Student: The target is an imm11 family protein from Tepidibacter, possibly just one domain of it.

Target sequence: MEYFLLKQDERYNDFPMIIDLFSKVDKRNINIENYKKLDDMMIFHVNASENSVFMDVLERQIYLISSGLKDLISKYEPNIIYKTVFLIDRVNKVQRKYFLPIFFEIDTLHESSEFNLDKSVIKKLVLDKNKIKDRKIFKINKGEKTQIVVSLDLAESILRRSFIGVKLEEVKVK

Starting minibinder: NKKELRKKAKERFKKRLDKLDLTEKEKKQFMKKIAEYVESDKNLTSEDSVKEVVEMFVSIARLYLQ

Modelled complex:
């Protein structure tokens, strides 16, 4: 079975960025153990221009997905917990609904994966097929950056739709 | 004057929320959010900004219901 990172497409270089995010949200609560400390609904100002693209995946600050992508993912994995996040651009009068997914912590890493010294960065990401089992979507449980993996059938389903600014990057599996 | 603007924004938003198909719990959540928003001196500066903030929060409430 092939697996892919579900990423923000880096070819889009003009996208919304949340203002003062970490003064308002403790990112250490974005996990299955602490998510109840987060409000069910959050509203953030963004820096954006009239040309900025509100992509279906935004991953630069916290990992956010559009309503359409959430609905599709929920068909493949109905047990993901979502917080509602509204992004607002007051200057351009834009409001968009996003979802912050909260995943169970599972170990899917193959022993050949490589990390920097303090393990905050995964230098070589290799998945263990026996640890993945039959999962269709999961979060990598190491590193500071949120990385979301989807199975081939979910990846193909994403590609058949008109999502914008989404990239699927194949991950090595052993 | 800032107190008066904050009061106007919250009162106007409450009237708009009461017309939407929201539960009392949901209305309370939205009222908490606008109250927090307007406490910043930068977010309400005039009567025009009151109208703008109310319309923004009504739009958010409508997105919530989708």

Tutor: All structures and binding outcomes here come from computer prediction rather than measurement.

Student: I'm tempted to drop F57M+I60E from the panel. The binder's F57 rests on the target's I43, and its I60 nestles among the target's I43, F86, I88 and Q95. Would I miss a better binder?

Tutor: No, drop it; predicted binding falls sharply, and no reliable complex emerges. Burying a charge in that greasy patch is probably costly, though F57M may contribute too.

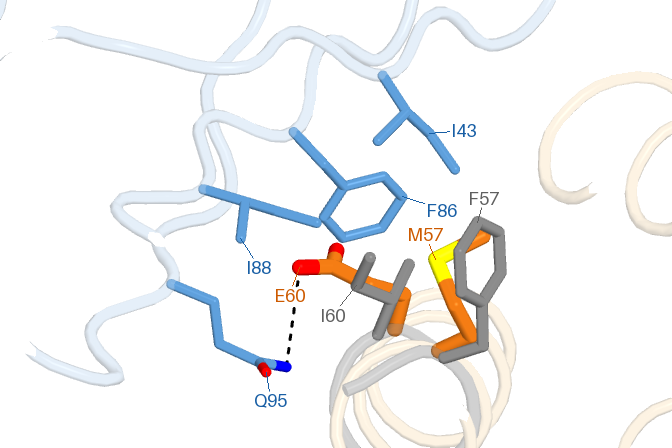
I60E and F57M near target I43, F86, I88 and Q95, with old side chains gray, new ones orange and target residues blue. Dashes in these pictures mark polar contacts in a single prediction; the text follows the consensus of the predictions, so the two can differ.

Student: Rate F30D as a modification to the starting design, our template. F30 lies against the target's M41.

Tutor: Very harmful, most likely. The prediction cannot settle on a bound arrangement. Aspartate is short and charged, so it presumably cannot replace the ring's nonpolar contact with methionine.

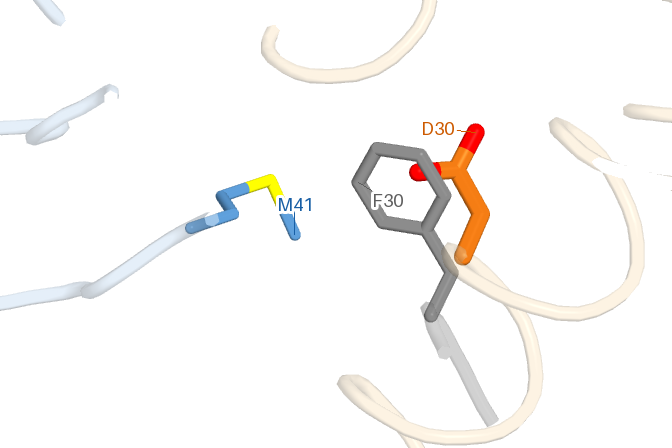
F30D beside target M41.

Student: K33 forms a salt bridge with the target's D39, hydrogen-bonds to its M41 backbone and leans on its M41 and I43. E52 pairs with the target's R90 and K93. Will K33R+E52A let the binder engage more strongly?

Tutor: No, less strongly, by prediction. R33 reproduces the lysine's contacts, while A52 loses the salt bridges and the binder's L63 slips off the target's R96. I suspect the missing acid, but the mutations aren't separated.

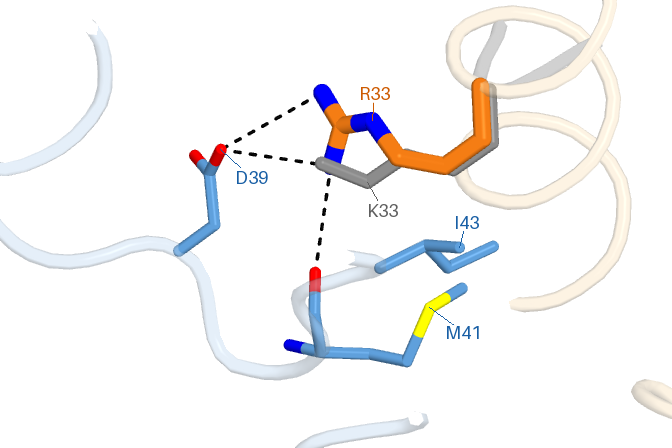
K33R with target D39, M41 and I43.

Student: Any binding penalty from L22M+M56A? L22 is in a loop with no lasting target contact, and M56, in helix 3, touches the target's I88 and Q95.

Tutor: None; it's a predicted bonus, and this mutant becomes the template. M22 makes no lasting contact either, and A56 keeps only Q95. The binder's Q29, E52 and S59 gain close contact with the target's M41, K93 and Q95 respectively, though Q66 loses a backbone hydrogen bond to the target's K97. A smaller residue 56 may let the helices settle differently, but neither mutation can be credited alone.

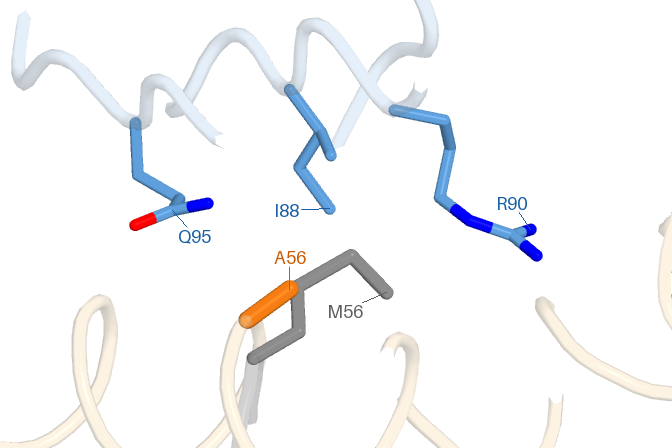
M56A with target I88, R90 and Q95.

Student: In this template, F30 still touches the target's M41, and the loop residue D41 forms a salt bridge with the target's R90. Is F30W+D41W harmful or helpful to the complex?

Tutor: Very harmful, in the model. W30 reaches the target's M41 and F86, and W41 lies against its H45 and R90. But the salt bridge is gone, and the binder's E52, A56 and L63 each lose some contact. The big rings may displace helix 3 while giving up a useful charge pair.

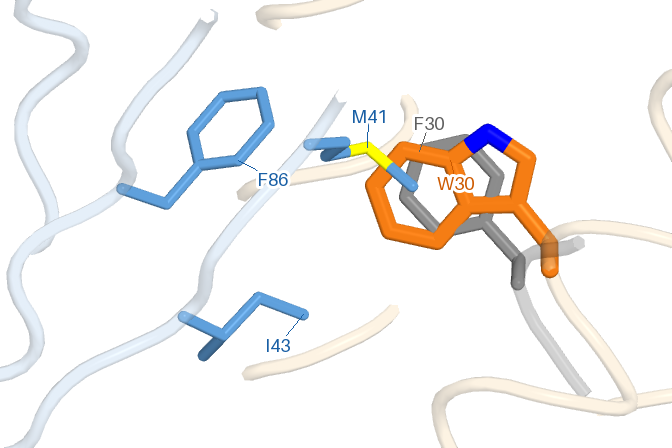
F30W near target M41, I43 and F86.

Student: V53, in helix 3, only grazes the target's R90. Does V53Y reduce the binder's affinity?

Tutor: Yes, it greatly reduces predicted affinity. Y53 just brushes the target's H45 and R90. The binder's Y37 gains contact with the target's I43, while E52 eases away from the target's K93. These shifts don't explain so large a loss.

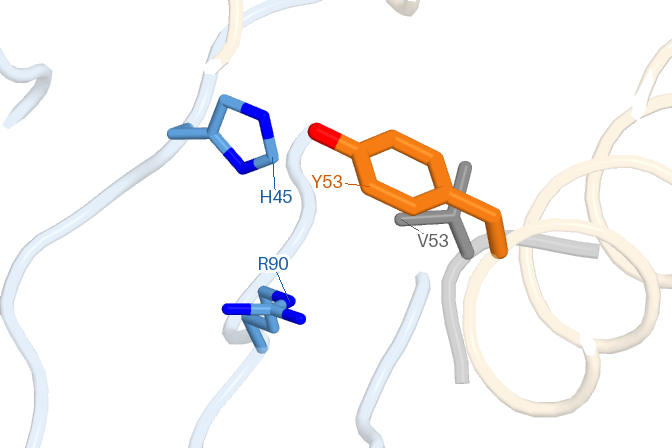
V53Y near target H45 and R90.

Student: What about V53A, at that same light contact with the target's R90? Would dropping it mean missing a better binder?

Tutor: No, drop it; predicted binding declines. Alanine still skims R90, so the contacts say little. Perhaps it leaves too little bulk to support neighboring side chains.

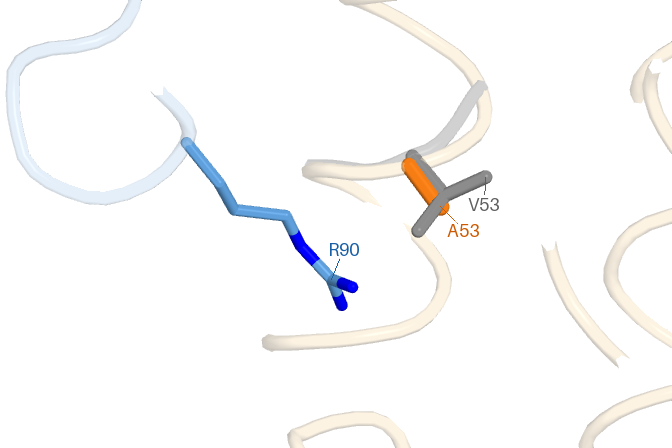
V53A beside target R90.

Student: Rate D41S+L63N. D41 pairs with the target's R90, while L63 sits against the target's F86, Q95 and R96 and hydrogen-bonds through its backbone to K97.

Tutor: Very harmful, most likely. S41 loses R90, and N63 retains only F86 and the backbone bond. The binder's K25 and K32 gain salt bridges to the target's D40 and D39, but these apparently cannot make up for losing both a charge pair and leucine's nonpolar surface.

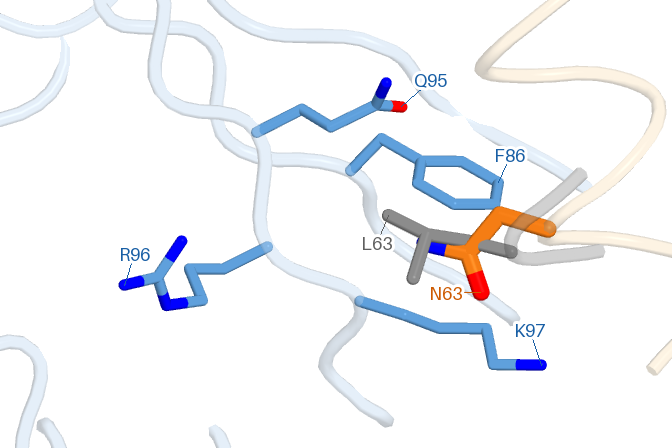
L63N with target F86, Q95, R96 and K97.

Student: Y37, in helix 2, now touches the target's I88 and hydrogen-bonds to its R90. Will Y37E let the binder engage more strongly?

Tutor: Yes, more strongly, the prediction says, so Y37E joins the template. E37 hydrogen-bonds to the target's H45 and forms a salt bridge with R90, which the binder's V53 now meets more closely. An acid seems to suit this histidine and arginine corner, even though the binder's Q29 and A56 lose their contacts.

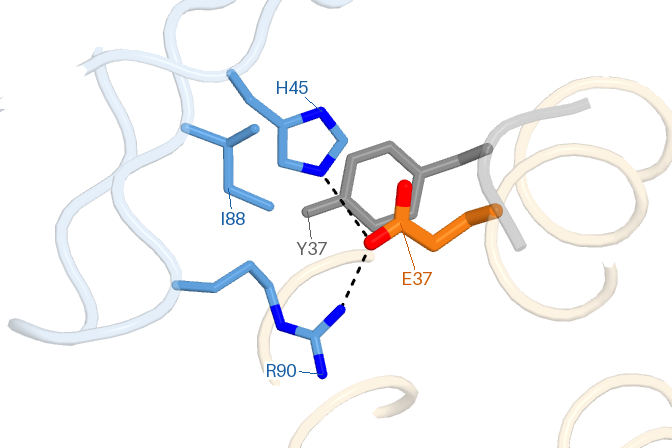
Y37E with target H45, I88 and R90.

Student: D41 still has its own salt bridge to the target's R90. Any binding penalty from D41A?

Tutor: Yes, a predicted penalty. A41 has no lasting target contact, and the binder's E37 and V53 also lose their hold on R90. That suggests D41 helps position the arginine for its neighbors.

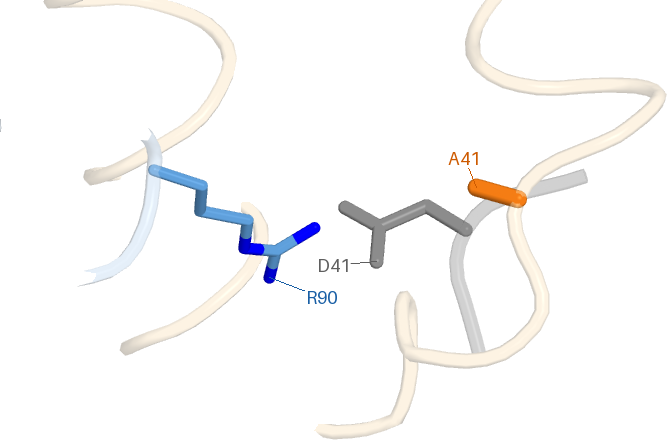
D41A beside target R90.

Student: Is E37D harmful or helpful? E37 links to the target's H45 and R90.

Tutor: Neither; it's predicted to be roughly neutral, so E37 stays. The shorter D37 loses the salt bridge but keeps the H45 hydrogen bond and nestles against that ring. The bridge from this position therefore looks dispensable.

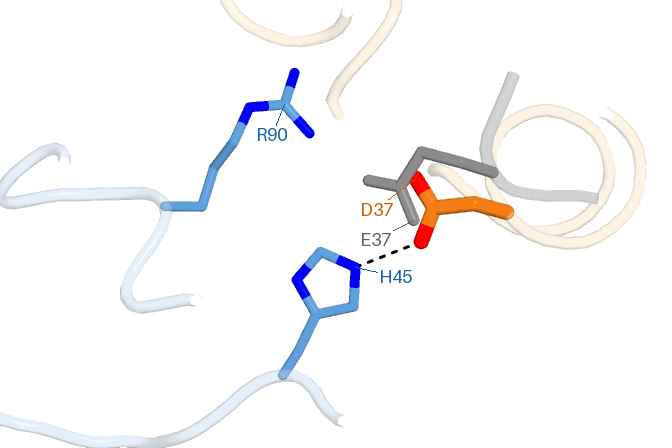
E37D with target H45 and R90.

Student: Does E37R+I60H reduce affinity? E37 bonds to the target's H45 and R90, and I60 sits among its I43, F86, I88 and Q95.

Tutor: Yes, predicted affinity drops steeply, with no credible docking left. Arginine could be repelled by R90, and histidine puts a polar ring into a largely nonpolar patch. Either might be enough.

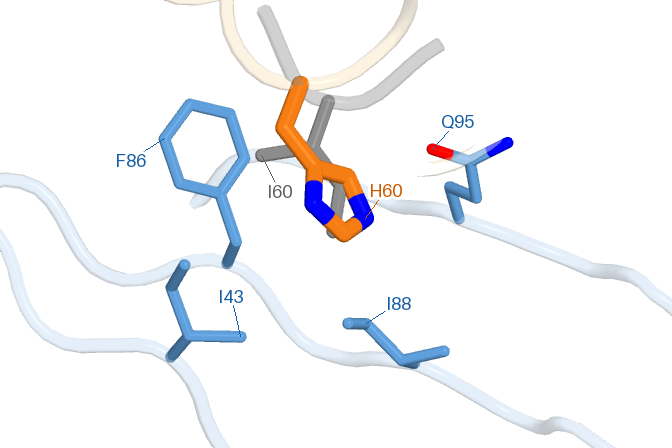
I60H among target I43, F86, I88 and Q95.

Student: I'm tempted to skip K33H+Q66E. K33 pairs with the target's D39 and touches its M41 and I43, while the terminal Q66 again has a backbone hydrogen bond to the target's K97. Would I miss a better binder?

Tutor: No, it's expected to bind about the same, and the template stands. H33 gives up the salt bridge but stays against M41 and I43 and hydrogen-bonds to the M41 backbone. E66 only brushes K97. Neither lost bond seems essential, although the mutations could offset each other.

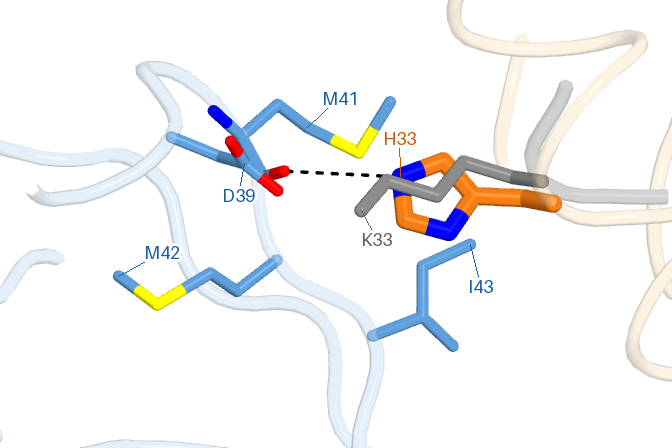
K33H with target D39, M41, M42 and I43.

Student: Rate K33I+E37R. K33 contacts the target's D39, M41 and I43, and E37 its H45 and R90.

Tutor: Very harmful, most likely; the model finds no convincing way to place the binder. Isoleucine's side chain cannot make polar bonds, and arginine again brings positive charge toward R90. Both mutants carrying E37R fare badly, but neither isolates it.

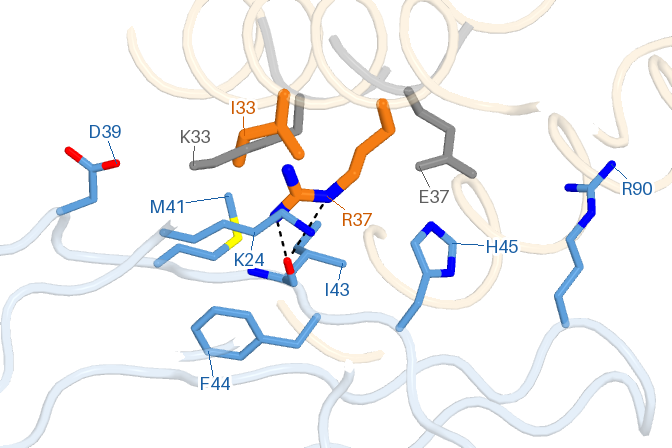
K33I and E37R near target D39, M41, I43, H45 and R90.

Student: Starting from those same contacts, K33 at the target's D39, M41 and I43 and E37 at its H45 and R90, will K33R+E37Y engage more strongly?

Tutor: No, far less strongly, as modelled. R33 keeps the lysine's partners and adds a bond to the M41 backbone. Y37 lies against the target's H45 and I88 without the acid's polar bonds, and the binder's Y64 leaves M41. Undoing Y37E probably accounts for part of the loss, but K33R may also cost something.

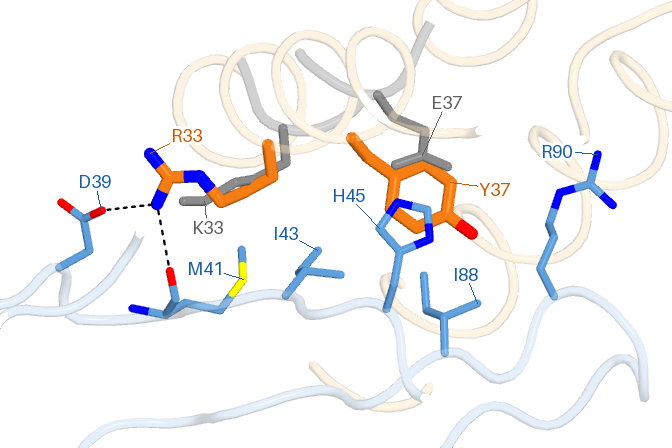
K33R and E37Y with target D39, M41, I43, H45, I88 and R90.

Student: Any binding penalty from V53F+S59G? V53 rests against the target's R90, and S59 touches and hydrogen-bonds to the target's Q95.

Tutor: None; the prediction shows a bonus, and both mutations enter the template. F53 lies against R90, while G59 hardly reaches Q95. The binder's F57 gains the target's I88 and Q29 regains M41, although E37 loses its salt bridge. An aromatic ring can stack well on arginine, but tyrosine did poorly here in an earlier template, so the missing hydroxyl, the changed surroundings or S59G could each matter.

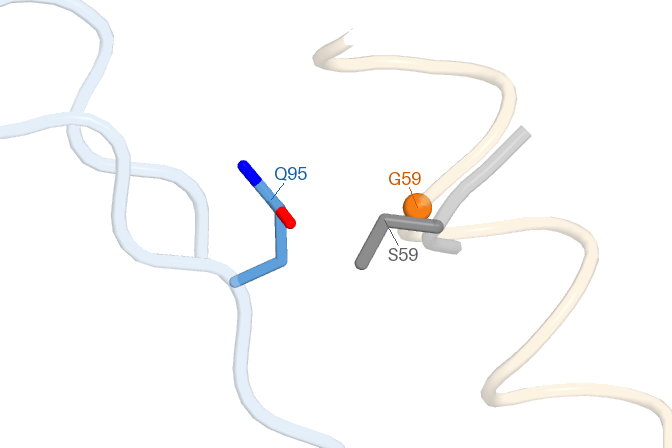
S59G beside target Q95.

Student: In this template, D41 still pairs with the target's R90. Is D41S alone harmful or helpful?

Tutor: Harmful, by prediction. S41 makes no lasting target contact, and the binder's Q66 loses its bond to the target's K97. As with alanine, the likely cost is the missing negative charge beside R90.

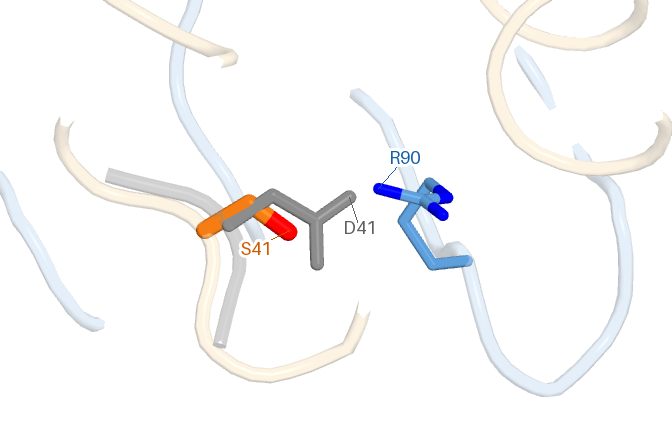
D41S beside target R90.

Student: F30 touches the target's M41, and E37 hydrogen-bonds to its H45. Does F30R+E37M reduce affinity?

Tutor: Yes, it reduces computed affinity a great deal. R30 still meets M41, and M37 lies against the target's I43 and H45, but the hydrogen bond disappears and the binder's Q29 and Q66 lose their contacts. A charge at the nonpolar position and a nonpolar chain at the polar one may both be poor matches.

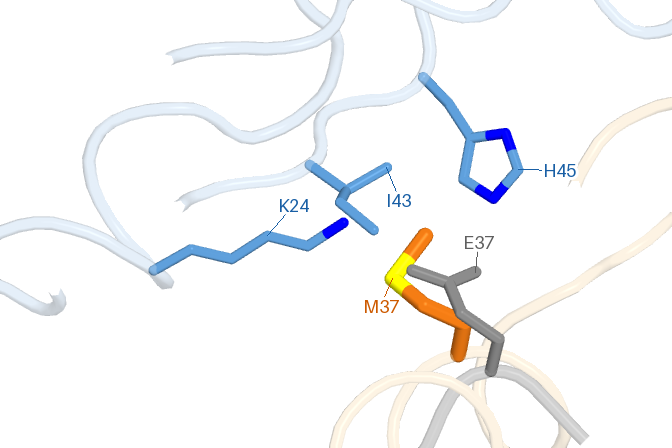
E37M with target K24, I43 and H45.

Student: Which design comes out best overall?

Tutor: The one carrying L22M+Y37E+V53F+M56A+S59G. It is predicted to bind far better than the start, with a confidently modelled interface.

Final sequence: NKKELRKKAKERFKKRLDKLDMTEKEKKQFMKKIAEEVESDKNLTSEDSVKEFVEAFVGIARLYLQ

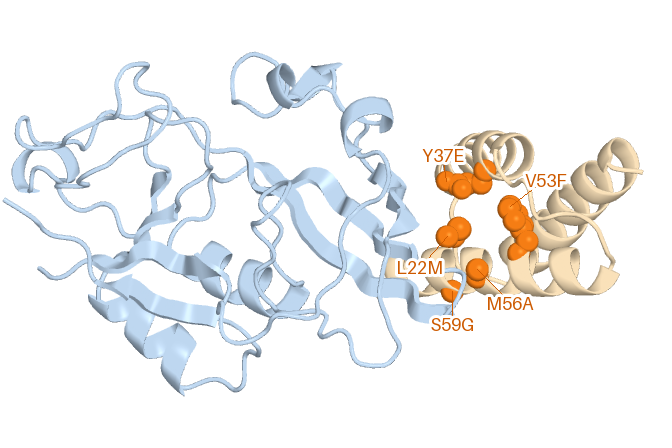
The whole final complex, with the target pale blue, the binder pale orange and side chains that differ from the start as orange spheres.

Student: So what does this target want from a binder?

Tutor: The predictions favor nonpolar side chains over the target's strand residues M41, I43, F86 and I88, supplied by the binder's F30, F57, I60, L63 and Y64. Every mutant putting a polar or charged residue at 30, 60 or 63 does much worse, though only F30D shows this alone.

They also favor acids around the target's R90 and H45. The clearest cases are the binder's D41, pairing with R90, and glutamate or aspartate at 37, hydrogen-bonding to H45. E52 also pairs with R90 and is probably worth keeping. At 33, lysine or histidine can lie along the target's M41 and I43 and bond to its backbone. Phenylalanine at 53 and small residues at 56 and 59 appear in improved designs, each alongside another mutation.

The predictions argue against removing the acid at 41 or 37, and against tyrosine or alanine at 53, at least in the template where those appear. Extra contacts alone are no guide, since several mutants gain them and are still predicted to bind much worse.